The starting design was an 83-residue minibinder that laid its first and fourth helices and its N-terminal loop against an mRNA interferase from Fusobacterium.

Target sequence: MVERGDIIIINFDPIKRHEQVGKRPVLVISNEKFYKIFKLAVILPITNNTKDFPFHVLLDNRTNIKGAILCEYLKTVDLEERKYNKVEELPEDLLEEVLEKVSLIFQ

Starting sequence: MIRFRSRKHFLEFHLNLAAEYLRARGERAGLTDEDLERLLRPEDLSDEELEAIYRKMPRPHREFFEGAIEGFGRAIRAARRRS

Co-folded model of the target and the binder:
């Protein structure tokens, strides 16, 4: 089970696909209650392409995963249909920044 | 009421959530298999394609997934309430 703040490596495409699928790091931002109700997790992708964009949060030396969290690209994933591994937890101050930016998408 | 600031971001999130939910349950909610597959990567669809797919979904389904988004948004704001 995943929790808000977990950085996981996940294969975005369902296993039934035969094309090559790269595993990607993502940040979990949905809570446990959402997961129990829908059996889905809401995640944000992490990319090595660190553009200077106001909805991105840069990772620092406290994490093994490097790059930027893309707070505008909310996605939902069915973790029961995909292989994933928890890597680490996002530092609390960065998570607060992520949640602040995500909250700006909602009015 | 929680609302997205961008219609494109709303459609992307709404339809991706719906596709993941429906696929897991073997349901279609008026969408084709191709629609559901494309919605696994909603960023690859144009605004017009997203809108067309959204209109194919019956209103009760659209409202159900909007409710899920509202619940998610409330949880995000609650996490920020004391910061």
């Amino acid at each position: 089970m995943v929790e808000r703040g977990d950085i996981i490596i996940i294969n975005f495409d369902p296993i039934k696909r035969h094309e090559q699928v790269g595993k990607r790091p993502v940040l979990v931002i949905s809570n446990e209650k959402f997961y129990k109700i829908f059996k889905l997790a809401v995640i944000l992708p992490i990319t090595n392409n660190t553009k200077d964009f106001p909805f991105h949060v840069l990772l620092d030396n406290r994490t093994n995963i490097k790059g930027a969290i893309l707070c505008e690209y909310l996605k939902t994933v069915d973790l029961e249909e995909r292989k994933y591994n928890k890597v680490e937890e996002l530092p609390e101050d960065l998570l607060e920044e992520v949640l602040e930016k995500v909250s700006l998408i909602f009015q | 009421m929680i609302r997205f600031r961008s219609r494109k971001h709303f459609l992307e999130f709404h339809l991706n959530l719906a596709a993941e939910y429906l696929r897991a349950r073997g349901e279609r909610a008026g969408l084709t298999d191709e629609d559901l597959e494309r919605l696994l990567r909603p960023e690859d669809l144009s605004d017009e394609e997203l809108e067309a797919i959204y209109r194919k979904m019956p209103r009760p389904h659209r409202e159900f997934f909007e409710g899920a988004i509202e619940g998610f948004g409330r949880a995000i704001r609650a996490a920020r309430r004391r910061s």

All structures and binding effects described here were computed, and none was measured. On the binder's fourth helix, Phe72 nestled among target Ile29, Ser30, Phe34, Val42, Leu74 and Phe106. The first helix ran beside the target strand bearing Thr76, while the N-terminal loop paired with the backbone of target Ile105. Each step made substitutions in the parent sequence, meaning the best binder up to that point, and was judged against it.

Step 1 put glutamate in place of Ala68, which rested against target Phe38 from the fourth helix. This was predicted to impair binding severely. No reliable pose emerged, probably because a snug spot against an aromatic ring could not take a longer, charged side chain.

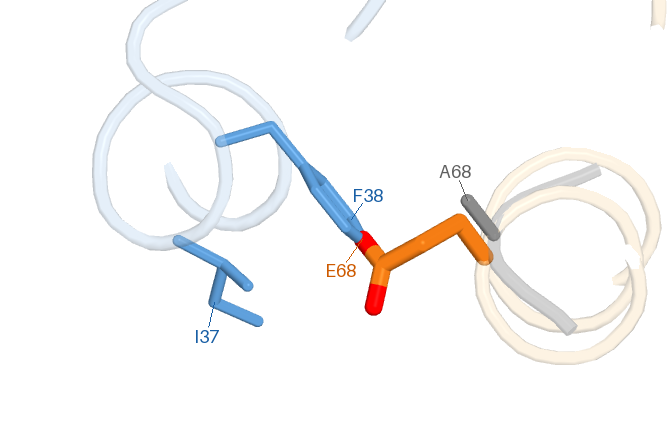
Glutamate (new side chain, orange) in place of Ala68 (old side chain, gray), overlaid on the parent pose beside target Ile37 and Phe38 (blue). Here and below, any dashes link polar atoms that lie close in one sampled model; the text follows the consensus of the predictions, so the two can differ.

Step 2 tried tyrosine in place of Phe13, a first-helix residue touching target Val42 and Leu74. The variant underperformed badly in silico. Tyrosine kept only the Leu74 contact, suggesting that its hydroxyl was poorly accommodated in this greasy patch.

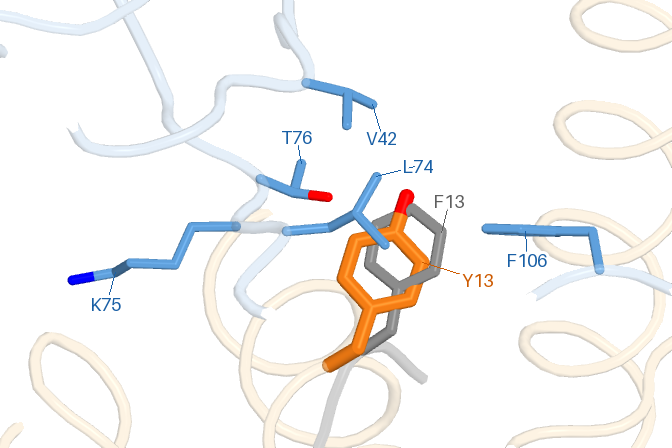
Tyrosine in place of Phe13, near target Val42, Leu74 and Phe106.

Step 3 combined lysine in place of Arg5, alanine in place of His9, serine in place of Asn16 and proline in place of Ile76. On the target, Arg5 had held Ile105 and Gln107, His9 had grazed Glu72, Asn16 had hydrogen-bonded to the Thr76 backbone, and Ile76 had covered Val102 and Ser103. Predicted binding was greatly impaired, and the binder could not be placed with confidence. A helix-breaking proline was a plausible culprit, though it was not tested alone.

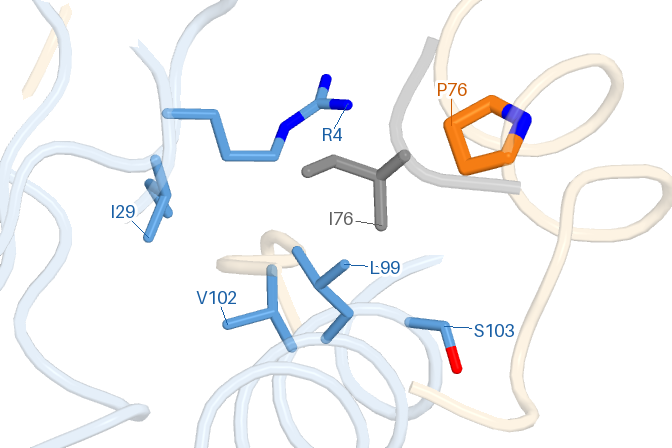
Proline in place of Ile76, overlaid on the parent pose near target Val102 and Ser103.

Step 4 introduced tyrosine in place of Asn16, the partner of the target's Thr76 backbone, and serine in place of Glu43, a loop residue skimming target Lys75. The pair underperformed by a wide margin in silico and gave no dependable pose. The bulky ring may have crowded the target strand.

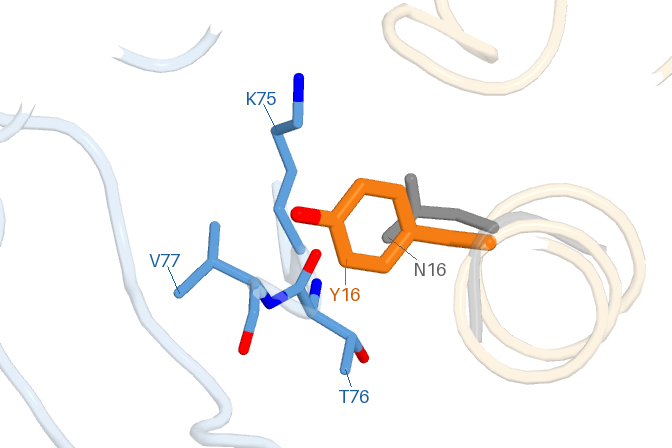
Tyrosine in place of Asn16, overlaid on the parent pose beside target Lys75, Thr76 and Val77.

In step 5, arginine went in place of Ile2, which touched target Phe106, and phenylalanine in place of Glu20, which lay against target Leu40, Thr76 and Val77 and formed a salt bridge with target Arg82. Together they were predicted to impair binding sharply. The pose became uncertain, and either swap between charged and hydrophobic character could have been responsible.

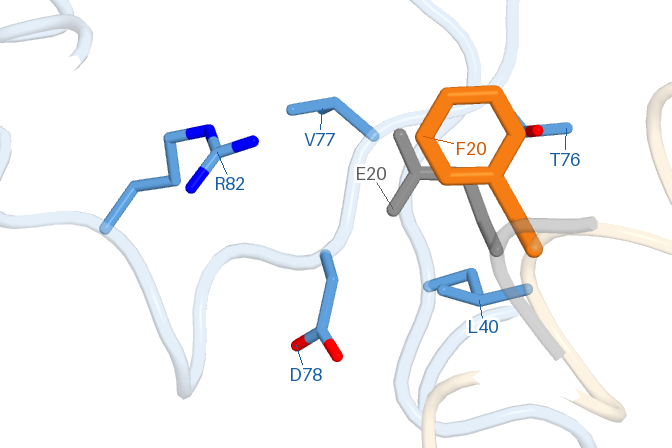
Phenylalanine in place of Glu20, near target Leu40, Thr76 and Arg82.

Step 6 put methionine in place of Glu27, a loop residue without lasting target contact. It outperformed the parent sequence in silico and was carried forward. Methionine also stayed clear of the target, but target Thr76 gained packing from binder Phe13 and a hydrogen bond from binder Asn16 while losing binder Glu20. These indirect shifts did not clearly explain the gain.

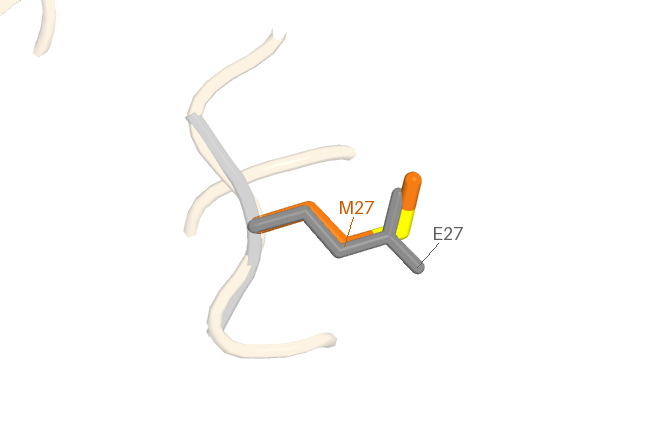
Methionine in place of Glu27, with no target residue near enough to draw.

Step 7 tried tyrosine in place of Phe4, which leaned from the N-terminal loop onto target Leu74, Ile105 and Phe106. Predicted binding was essentially unchanged, and the parent sequence stayed. Tyrosine made no persistent contact, while binder Ile69 picked up target Phe106, so this ring's packing appeared dispensable.

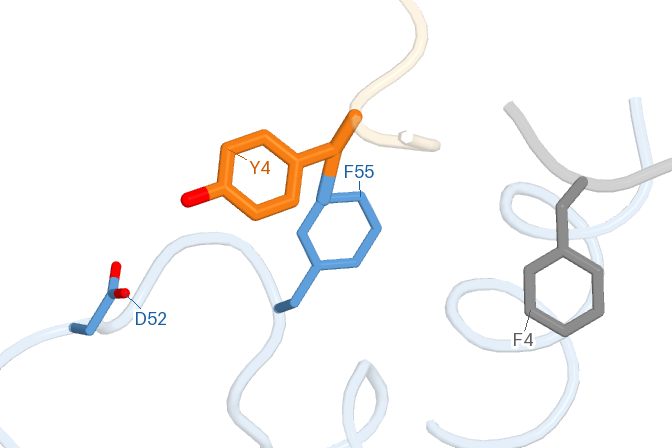
Tyrosine in place of Phe4, with the parent overlaid on the new pose near target Asp52 and Phe55.

Step 8 paired tyrosine in place of Phe13, then touching target Val42, Leu74 and Thr76, with lysine in place of Arg41, a loop residue near the like-charged target Arg24. The variant underperformed heavily in silico and had no trustworthy pose. Given step 2, the tyrosine was probably enough to account for this.

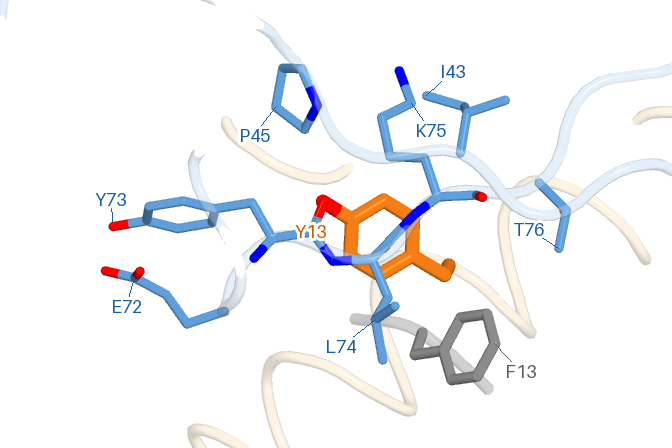
Tyrosine in place of Phe13, overlaid on the parent pose near target Leu74 and Thr76.

Step 9 brought methionine in place of Tyr21, which met target Phe38 from the first helix, and arginine in place of Ala79, which brushed target Arg4 and Leu99 from the fourth. Binding was predicted to be much impaired. Methionine reached target Phe38 and Leu40, and arginine pressed on target Arg4 and Leu99. Charge repulsion, loss of the aromatic ring or both may have outweighed the extra packing.

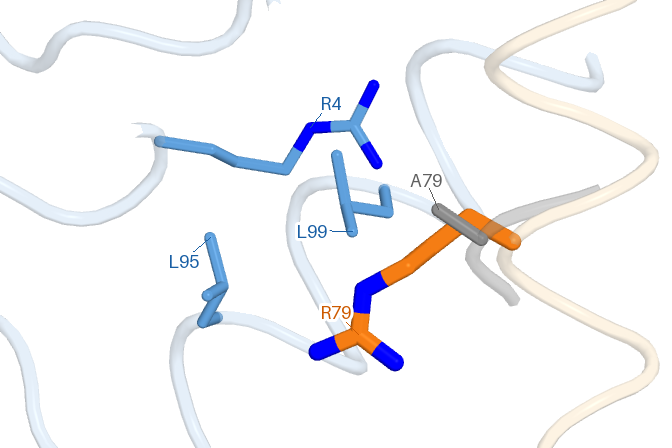
Arginine in place of Ala79, near target Arg4, Leu95 and Leu99.

Step 10 placed arginine in place of Phe4, serine in place of Ala24, lysine in place of Arg41 and glutamine in place of Arg77. On the target, Phe4 had covered Leu74, Ile105 and Phe106, Ala24 had grazed Asp78, Arg41 had neared Arg24, and Arg77 had skimmed Ser103, Phe106 and Gln107. In silico, the set underperformed drastically, with no convincing pose. A charge facing the hydrophobic patch was one possible cause.

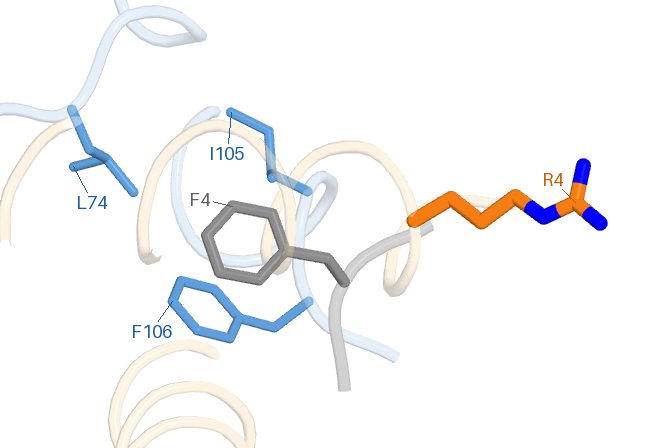
Arginine in place of Phe4, overlaid on the parent pose beside target Leu74, Ile105 and Phe106.

Step 11 used threonine in place of Ile2, lysine in place of Arg3, glutamine in place of Glu20 and leucine in place of Ala79. Their respective target partners had been Phe106; the Gln107 backbone; Leu40 and Arg82; and, faintly, Arg4 and Leu99. The combination was predicted to impair binding strongly. Threonine and lysine preserved the old contacts, glutamine traded the salt bridge for a hydrogen bond to the target's Thr76 backbone, and leucine met target Arg4. Binder Ile76 and Arg80 both lost target Leu99, and Arg80 lost its bond to target Ser103, hinting at a loosened fourth helix.

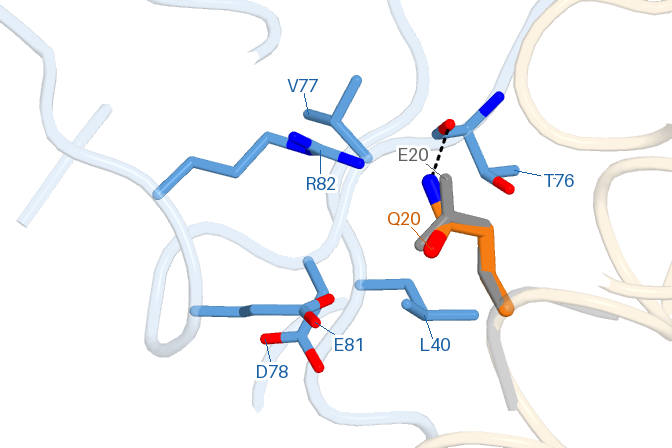
Glutamine in place of Glu20, near target Leu40, Thr76 and Arg82.

Step 12 set glycine in place of Arg3, alanine in place of Glu12, histidine in place of Tyr21 and serine in place of Arg38. Arg3 had bonded to the target's Gln107 backbone, Glu12 had brushed target Tyr73, Tyr21 had touched target Phe38, and Arg38 had lacked a regular partner. This variant underperformed in silico. Histidine kept Phe38 and the first helix gained packing, but the backbone bonds to target Gln107 and Lys75 disappeared, as did the salt bridge to target Arg82. Glycine's flexibility may have contributed.

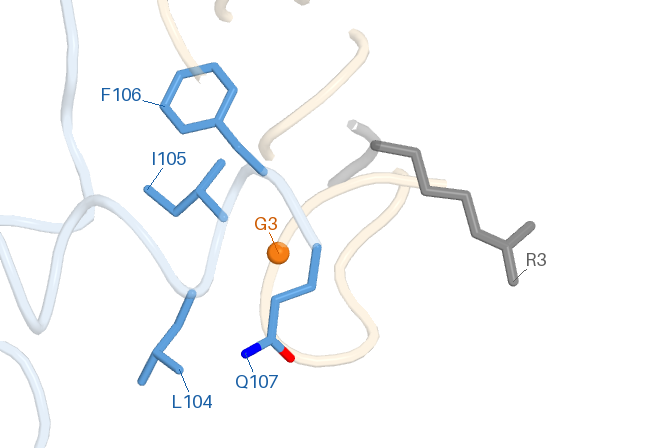
Glycine in place of Arg3, with the parent overlaid on the new pose near target Ile105, Phe106 and Gln107.

Step 13 put leucine in place of Asp47, which had no stable target contact from the third helix, and glutamate in place of Ala75, which just reached target Arg4 and Asn31 from the fourth. The pair was predicted to improve binding, and both entered the parent sequence. Glutamate formed a salt bridge with that arginine and a hydrogen bond with the asparagine, and binder Arg80 paired with target Glu100. Leucine found no partner, so the polar match was the likelier explanation, although it was not isolated.

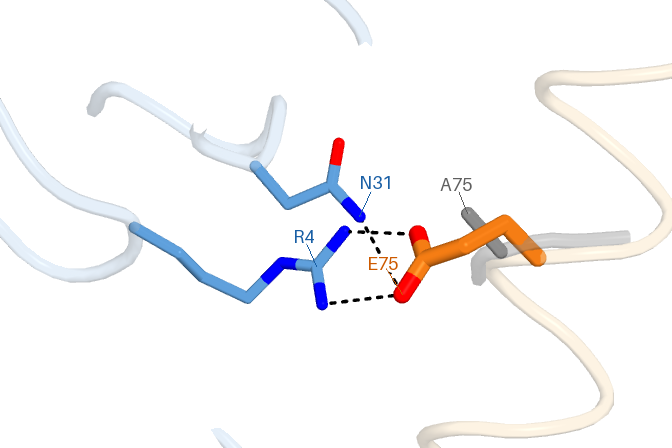
Glutamate in place of Ala75, beside target Arg4 and Asn31.

Step 14 combined threonine in place of Leu17, leucine in place of Tyr21, tyrosine in place of Arg41 and methionine in place of Phe72. The first three had engaged target Thr76, Phe38 and Asp13, respectively, and Phe72 had filled its pocket. The design underperformed markedly in silico. Threonine added a hydrogen bond to target Thr76, but leucine left target Phe38 for target Leu40, tyrosine gave up the Asp13 salt bridge, and methionine missed target Ile29, Ser30 and Leu74. An underfilled pocket was a reasonable suspect among several.

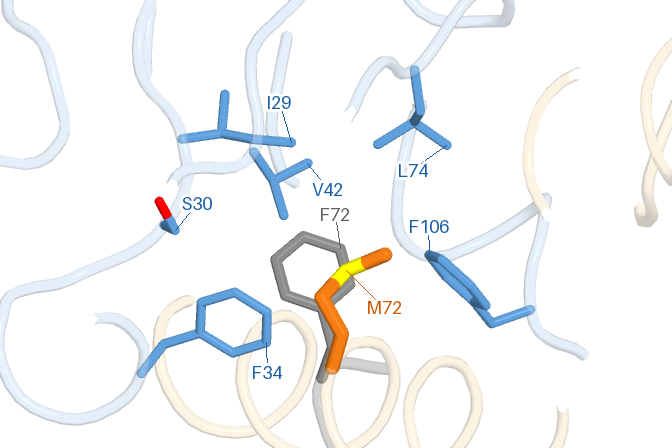
Methionine in place of Phe72, among target Ile29, Phe34, Val42, Leu74 and Phe106.

Step 15 brought leucine in place of His9, threonine in place of Glu20, and alanine in place of both Glu37 and Arg80. His9 had touched target Glu72, Glu20 had met target Leu40 and Arg82 while close to target Glu81, Glu37 had been unengaged, and Arg80 had held target Glu100 and Ser103. The variant outperformed the parent sequence in silico and replaced it. Threonine fitted against target Leu40, Thr76, Val77 and Asp78 and hydrogen-bonded to the Thr76 backbone. Ala80 settled on target Leu99, Leu9 and Ala37 made only glancing contacts, and binder Glu34 paired with target Arg17. Closer packing and less repulsion from Glu81 may have offset the lost salt bridges.

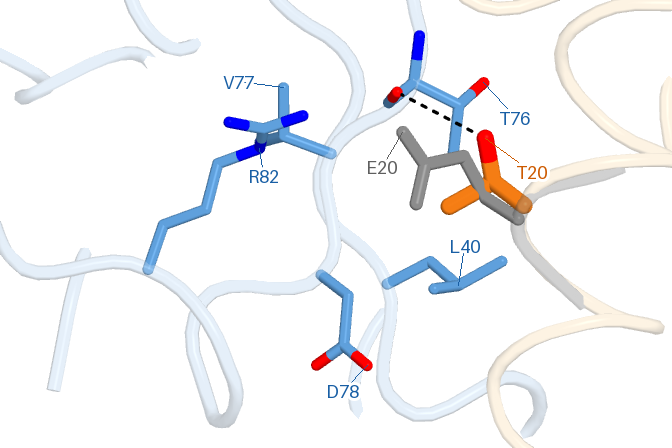
Threonine in place of Glu20, near target Leu40, Thr76, Val77 and Asp78.

Step 16 tried tyrosine in place of Phe4, glutamine in place of Leu9, arginine in place of Glu43 and leucine in place of Ala79. On the target, Phe4 had covered Ile105 and Phe106, Leu9 had grazed Glu72, Glu43 had paired with Lys75, and Ala79 had brushed Arg4 and Leu99. These substitutions were predicted to impair binding. Tyrosine kept the ring's contacts, glutamine stayed marginal, arginine paired with target Glu72, and leucine leaned on target Arg4 and Leu99. Binder Glu34 lost its salt bridge and Ala80 its packing, but no single cause stood out.

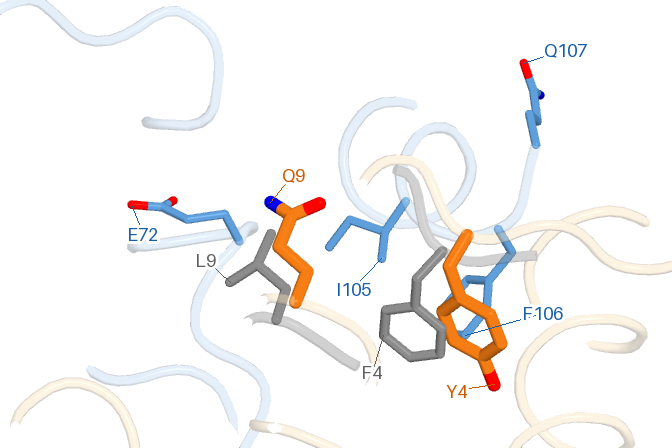
Tyrosine in place of Phe4 and glutamine in place of Leu9, near target Glu72, Ile105 and Phe106.

The best design came from step 15 and far outperformed the start in silico, with a confidently modelled interface. It carried Leu9, Thr20, Met27, Ala37, Leu47, Glu75 and Ala80.

Final sequence: MIRFRSRKLFLEFHLNLAATYLRARGMRAGLTDEDLARLLRPEDLSLEELEAIYRKMPRPHREFFEGAIEGFGREIRAAARRS

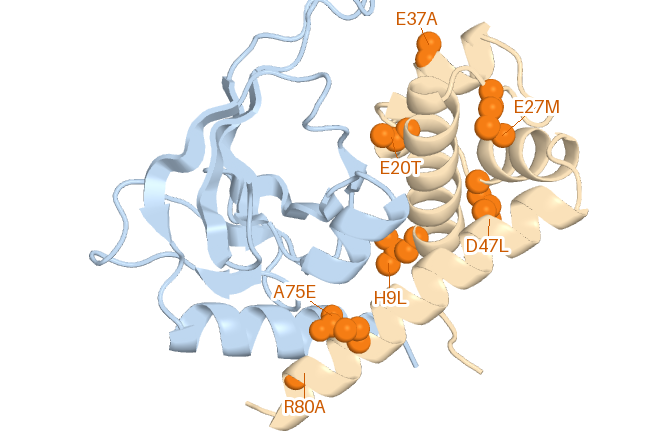
The final complex, with the target pale blue, the binder pale orange and side chains that differ from the start as orange spheres.

The predictions favored a hydrophobic center, with phenylalanine at binder positions 13 and 72 facing target Val42, Leu74 and Phe106, and a small Ala68 and aromatic Tyr21 against target Phe38. Of these, only positions 13 and 68 were tested singly. Around that center, they favored hydrogen bonds to the target backbone: from Asn16 and a compact Thr20 to Thr76, and from the binder's main chain at positions 3, 5 and 40 to Gln107, Ile105 and Lys75. An acidic side chain at position 75 appeared to suit target Arg4 and Asn31.

The clearest things to avoid were tyrosine at binder position 13 and glutamate at 68. Proline at 76, aromatic rings at 16 or 20, and large side chains at 79 appeared only in underperforming combinations, so the predictions argued against them less directly.